# Designing a minibinder against a Shewanella CesT family chaperone

How can a small protein cover greasy helical patches, pair with an exposed strand edge and accommodate the charges scattered around both? That is the problem posed by this site on a Tir chaperone (CesT) family protein from Shewanella.

Target sequence: MDVSLKINSILQNFGDSIGLTDLALKDNSVSLSFDDKLVVRIIYQAENELLIFEAQITECANLDDAILRSLLAFNYHWSEHRLVFGLNLEEQQLCLYQHIDVETLDLAQFETILAEQVAQAERWAELLNIEDLEPEAELERHHLTNISGIKV

Starting binder, 63 residues: MERFRFLRAREDGEDRYYLVPADQVTRWWRVADGNYIEFYFEVRADDGRIVRLRSPRRRVEEV

Here is the predicted structure of the unmutated complex.
Amino acid sequence: MDVSLKINSILQNFGDSIGLTDLALKDNSVSLSFDDKLVVRIIYQAENELLIFEAQITECANLDDAILRSLLAFNYHWSEHRLVFGLNLEEQQLCLYQHIDVETLDLAQFETILAEQVAQAERWAELLNIEDLEPEAELERHHLTNISGIKV
Amino acid sequence: MERFRFLRAREDGEDRYYLVPADQVTRWWRVADGNYIEFYFEVRADDGRIVRLRSPRRRVEEV
């Protein structure tokens, strides 16, 4: 079976349920916007048969040394949480990445990974995009960047 | 010990969303309403109870 046909079947099933007709890969990728704010690009990497999720978090200009150090500390635990921060320098964006083997992928796993990707990306974007924060949220962000955990 | 993989969730009737460790989720399902998406999922609490939760409702568009 063609692996891209499997991915397109998953995308179409997901899209049909939410009014995105004919959702499919175009040039091995497709991008989704959540609430006109968060963009997630879904990329098929054929040579390794991986589906890669790339969520845009914030502009590189918003990153200082302390933030970068915290992001590297987060990445250190990548095998536990499956997530990696990276700099997409062509777009000048901090992005959050994860991937999954297409061989074992089904619609339920796709939706779970997407939901997790969106939740993580939204929280980090809130913490790092100072211009989008209310005063109380700004104070919360400051405390969280100085702490190793996340609190509700 | 805090977890790095989480979902944003609330119970019905609550205003506030909180972070739920993703590995506590035992069941998922999607609810769609036009081009909006909302996930429902069940979480096993530390005392063994099954709690039903819902994600924020988000509008999704292809870009």

All structures and outcomes here are computed rather than measured, with changes in binding reflecting how a model rates each predicted interface. Each trial alters the best design so far, called the template, and is compared with it.

## 1. Arg30 to Lys and Glu61 to Ser

Binder Arg30 touches target Phe14, Ser17 and Glu111. Binder Glu61 pairs its backbone with target Ser33, close to Asp36. What happens to binding with Lys30 and Ser61?

It is predicted to rise, and both substitutions enter the template. Lys30 keeps the hydrogen bond to Ser17 and the salt bridge to Glu111, while Ser61 keeps the backbone pairing. Removing a negative charge near Asp36 may help, but the two effects cannot be separated.

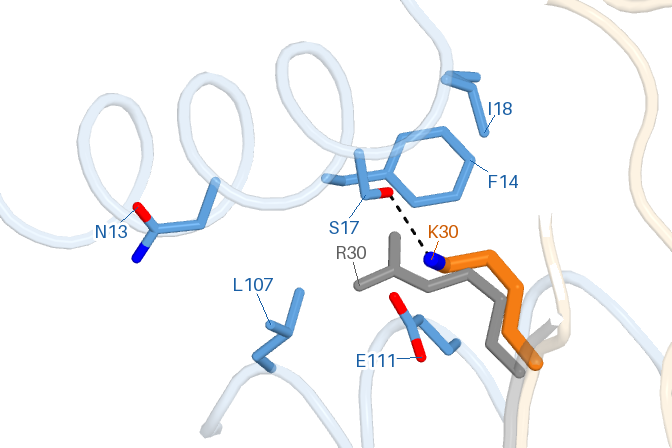
Binder Arg30 (gray) to Lys (orange), with target Phe14, Ser17 and Glu111 (blue). Only one of the repeated predictions is pictured each time, with dashes for its possible hydrogen bonds; only those that persist from model to model count as bonds in the text.

## 2. Phe4 to Tyr

Phe4, in the binder's first strand, rests against target Phe74 and His81. Does the binder hold on any differently with tyrosine?

The modelled hold is about the same, so Phe4 stays. Tyr4 keeps Phe74 and a backbone hydrogen bond to target Gln120 but loses His81, apparently at little cost.

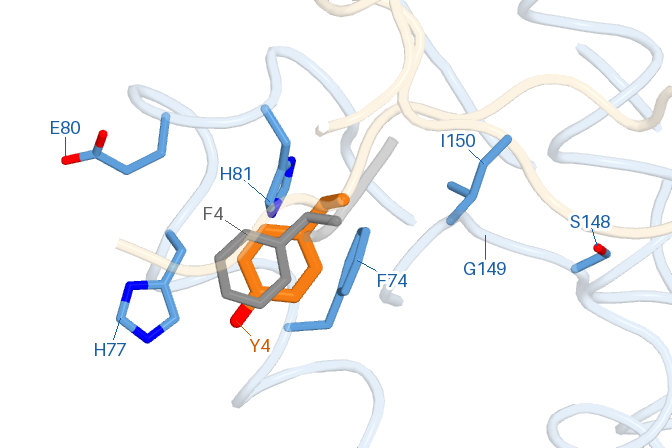
Binder Phe4 to Tyr, with target Phe74 and His81.

## 3. Leu19 to Val

Leu19, in the binder's second strand, leans on target Arg123. Do we lose affinity with valine?

Yes, predicted affinity falls, and Leu19 stays. Valine still reaches Arg123, but binder Phe6, Leu7 and Phe39 each lose a contact, suggesting that the shorter side chain unsettles packing elsewhere.

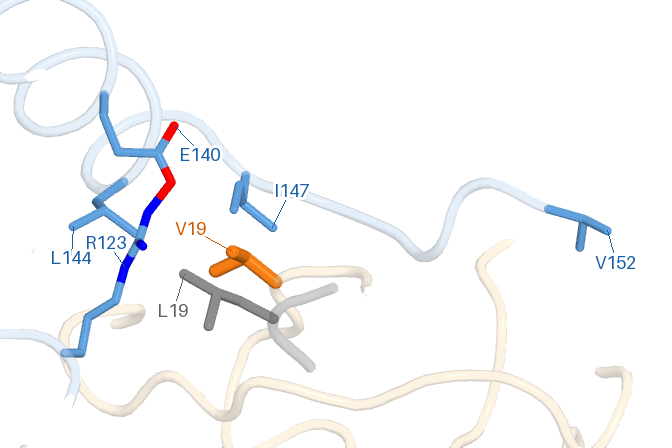
Binder Leu19 to Val, with target Arg123 and Leu144.

## 4. Phe6 to Leu

Phe6, in the binder's first strand, lies against target Gln120 and Arg123. Would passing over leucine mean missing a better binder?

Yes, predicted binding is far better, and Leu6 joins the template. It keeps both contacts and adds target Ala119. The pose shifts, and binder Tyr17 now hydrogen bonds to target Glu126 and the Arg123 backbone. The smaller side chain probably lets the sheet settle better against this helix.

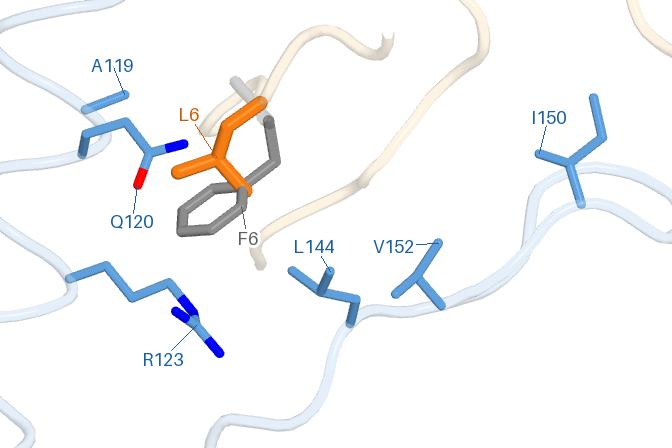
Binder Phe6 to Leu, with target Ala119, Gln120 and Arg123.

## 5. Ala45 to Thr

Ala45, in the binder's fourth strand, only grazes target Ile147. What does threonine do to binding?

Predicted binding stays put, and the template keeps alanine. Thr45 just brushes target Ile150, so the position seems peripheral.

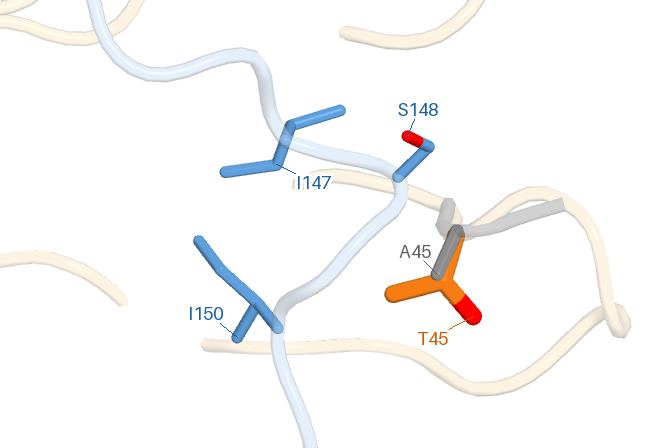
Binder Ala45 to Thr, with target Ile147 and Ile150.

## 6. Arg3 to Asn

Binder loop residue Arg3 forms a salt bridge with target Glu116 and lies against target Arg82 despite their like charges. Does asparagine change the hold?

Yes, the modelled hold is far weaker, so Arg3 stays. Asn3 loses both partners and only skims target Ser79 and Glu80. It may be too short to make useful replacement contacts.

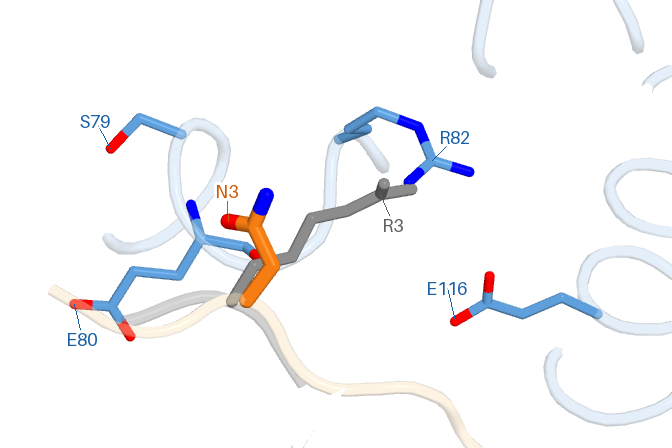
Binder Arg3 to Asn, with target Ser79, Glu80, Arg82 and Glu116.

## 7. Lys30 to Arg and Arg57 to Gln

Binder Lys30 contacts target Phe14, Ser17 and Glu111, while binder loop residue Arg57 hardly reaches target Asp35. Do Arg30 and Gln57 cost affinity?

Yes, computed affinity falls, and neither is kept. Arg30 retains Ser17 and Glu111 but loses Phe14, and Gln57 remains marginal. The lost packing could matter, as could removing a positive charge near Asp35.

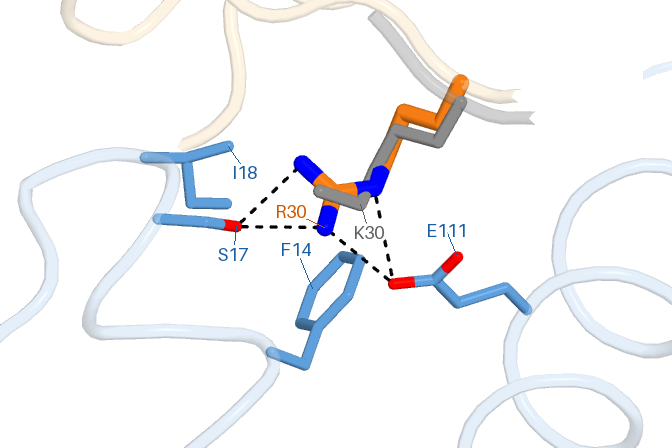
Binder Lys30 to Arg, with target Phe14, Ser17 and Glu111.

## 8. Tyr17 to Met

Tyr17, in the binder's second strand, both packs against and hydrogen bonds to target Arg123 and Glu126. Would skipping methionine mean missing a better binder?

No, predicted binding declines sharply, and Tyr17 stays. Met17 touches target Ala119 and Arg123 but makes neither hydrogen bond. Greasy contact alone appears a poor replacement for a ring bearing a hydroxyl.

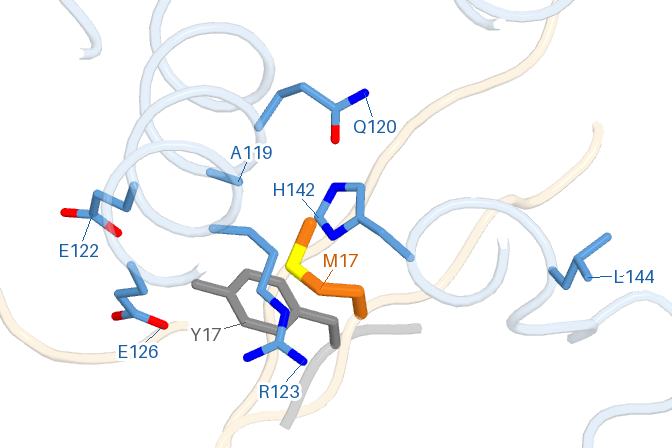
Binder Tyr17 to Met, with target Ala119, Arg123 and Glu126.

## 9. Glu2 to Tyr and Asn35 to Trp

In the binder's loops, Glu2 grazes target Glu80, and Asn35 hydrogen bonds to the backbone of target Ile18. What happens to binding with Tyr2 and Trp35?

It is predicted to drop steeply, and the template stands. The model cannot place this variant reliably, so contacts offer no explanation and neither substitution can be singled out.

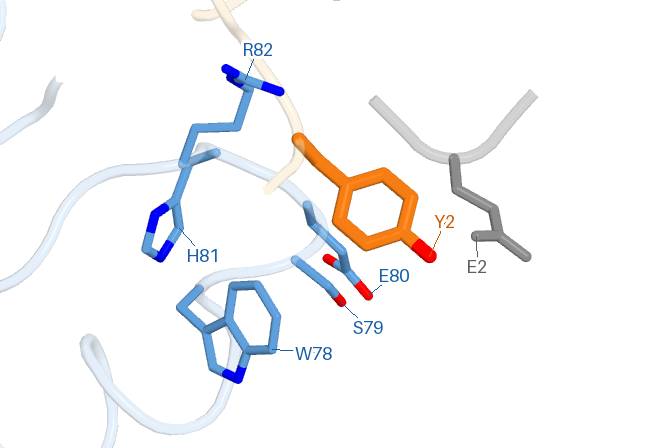
Binder Glu2 to Tyr, overlaid on the template's pose, with target Ser79, Glu80 and His81.

## 10. Trp28 to Phe

Trp28, in the binder's third strand, covers Thr112 and Ala115 on a target helix. Does the binder hold on differently with phenylalanine?

Yes, it is predicted to hold better, and Phe28 is carried forward. It keeps both contacts and picks up target Glu111, which binder Phe39 releases. The smaller ring plausibly fits this helical surface more neatly.

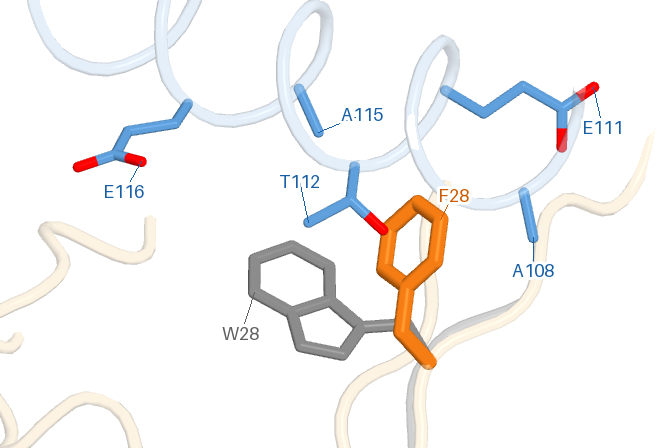
Binder Trp28 to Phe, with target Glu111, Thr112 and Ala115.

## 11. Tyr18 to Phe and Val63 to Ala

Binder Tyr18 touches target Ile147, and the binder's terminal Val63 touches target Ser31, Ser33 and Val39. Do we lose affinity with Phe18 and Ala63?

No, predicted affinity is about the same, and the template is unchanged. Phe18 has no lasting contact, and Ala63 keeps only Ser31, including their backbone hydrogen bond. The lost side-chain contacts seem dispensable.

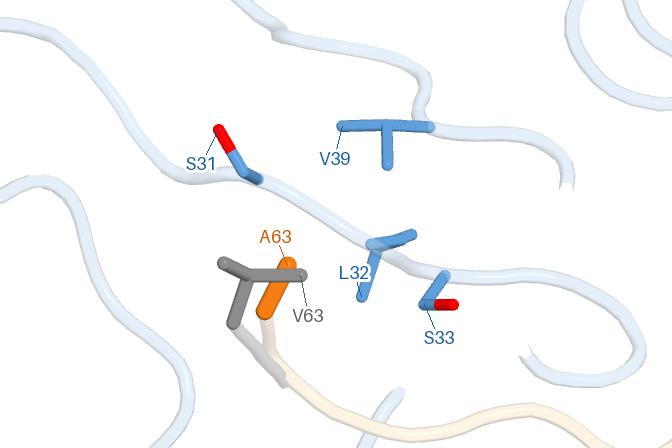
Binder Val63 to Ala, with target Ser31, Ser33 and Val39.

## 12. Arg5 to Val and Lys30 to Thr

Binder Arg5 rests on target Glu116, and binder Lys30 spans target Phe14, Ser17 and Glu111. Would omitting the variant with Val5 and Thr30 mean missing a better binder?

No, computed binding is far worse, and both are discarded. No trustworthy pose emerges. The short, branched replacements may fail to reach their partners, but that is conjecture.

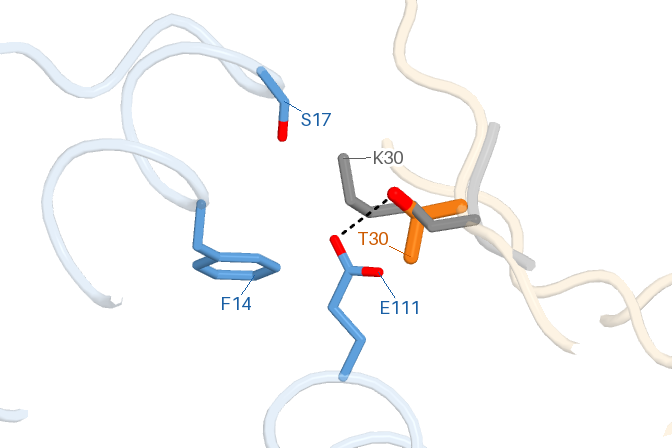
Binder Lys30 to Thr, with target Phe14, Ser17 and Glu111.

## 13. Glu11 to Asp and Phe28 to Tyr

Binder Glu11 has no regular target partner, while binder Phe28 covers target Glu111, Thr112 and Ala115. How does binding respond to Asp11 and Tyr28?

It is expected to go down, so neither is adopted. Asp11 still has no partner. Tyr28 hydrogen bonds to the Glu111 backbone but leaves Ala115. Accommodating the hydroxyl may cost useful nonpolar packing, although Asp11 could contribute.

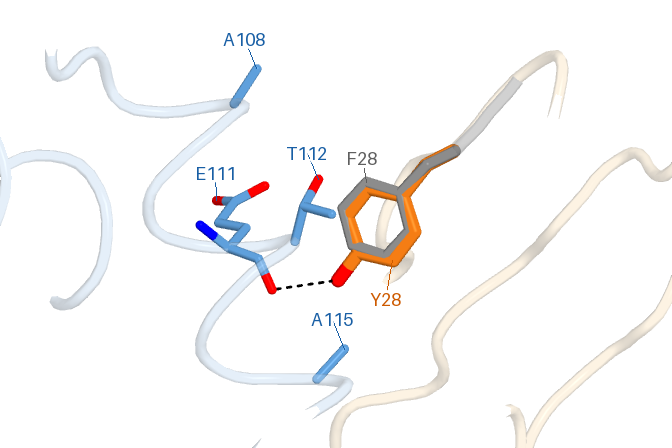
Binder Phe28 to Tyr, with target Glu111, Thr112 and Ala115.

## 14. Arg3 to Gln

Binder Arg3 contacts target Arg82 and Glu116. If we swap in glutamine, does the hold change?

Not appreciably in the model, and Arg3 stays. Gln3 loses the salt bridge but hydrogen bonds to the target's Ser79 backbone and lies against its Glu80 and Arg82. Glutamine is one carbon longer than asparagine, so trials 6 and 14 together suggest that reach matters more than charge.

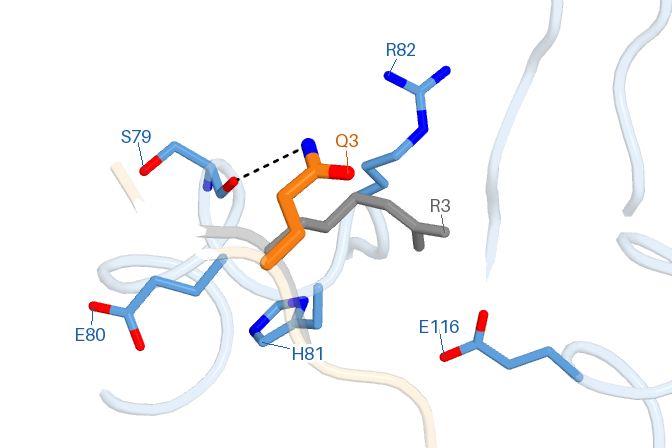
Binder Arg3 to Gln, with target Ser79, Glu80 and Arg82.

## 15. Arg5 to Lys and Val43 to Ala

Binder Arg5 lies against target Glu116, and binder Val43 brushes target Ile150. Do Lys5 and Ala43 cost affinity?

Yes, predicted affinity falls, and the template stands. Lys5 gains a salt bridge with Glu116 and Ala43 still brushes Ile150, but binder Phe4 loses its backbone hydrogen bond with target Glu80. That loss may outweigh the new charge pair, whichever substitution causes it.

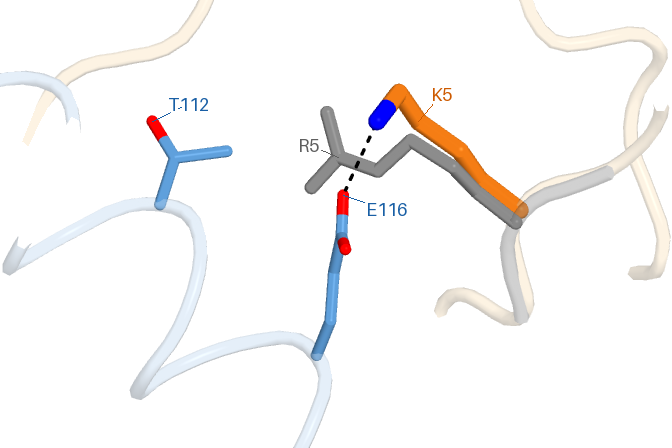
Binder Arg5 to Lys, with target Thr112 and Glu116.

## 16. Arg5 to Tyr and Ser61 to Arg

Binder Arg5 touches target Glu116, and binder Ser61 pairs with the backbone of target Ser33. Would leaving out Tyr5 and Arg61 mean missing a better binder?

No, predicted binding declines, and neither is kept. Tyr5 covers target Thr112 and Glu116, while Arg61 keeps the pairing and adds a salt bridge to target Asp36. These added contacts do not explain the decline.

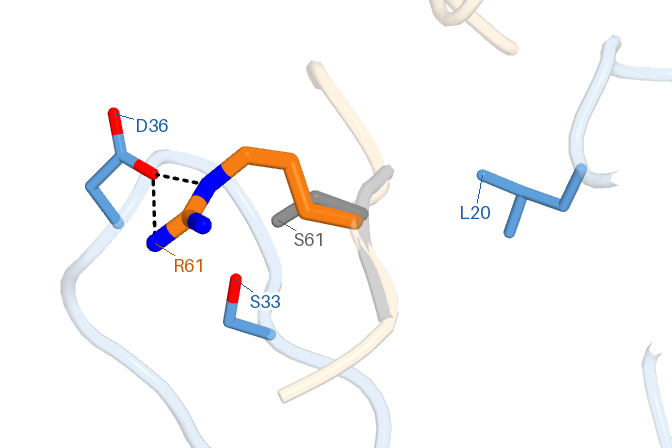
Binder Ser61 to Arg, with target Ser33 and Asp36.

## What this target wants

The best design is the template from trial 10, predicted to bind far better than the start. It carries Phe6 to Leu, Trp28 to Phe, Arg30 to Lys and Glu61 to Ser.

Final sequence: MERFRLLRAREDGEDRYYLVPADQVTRFWKVADGNYIEFYFEVRADDGRIVRLRSPRRRVSEV

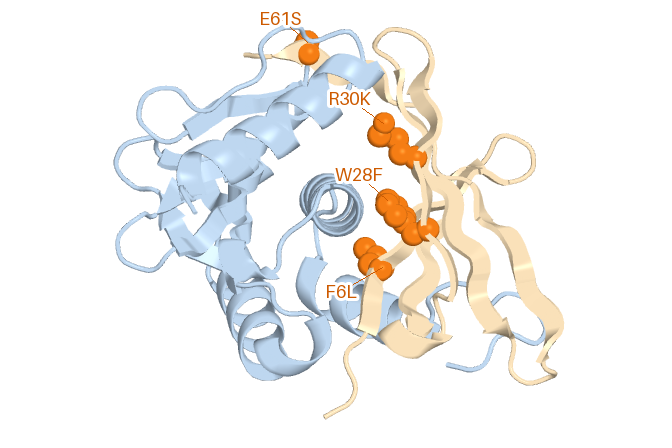
The final complex, with the target pale blue, the binder pale orange and side chains that differ from the start as orange spheres.

Along the target helix bearing Glu111 to Glu126, the predictions favor moderately sized nonpolar side chains: leucine at binder position 6 and phenylalanine at 28. They also favor tyrosine at 17 for its hydrogen bonds, leucine over valine at 19, and a long polar side chain, arginine or glutamine, at 3.

At the target's strand edge, binder residues 59, 61 and 63 make backbone hydrogen bonds. Binder Val60 covers target Ile18, Leu32 and Phe34, and binder Arg58 pairs with target Glu122, though neither was varied. The binder's Lys30, Ser61 and Arg5 are favored too, on the evidence of paired substitutions only.

The predictions argue against asparagine at binder position 3 and methionine at 17 and, less certainly, against tyrosine at 28 or bulky rings at 2 and 35 together. An extra salt bridge or hydrogen bond does not by itself ensure better predicted binding.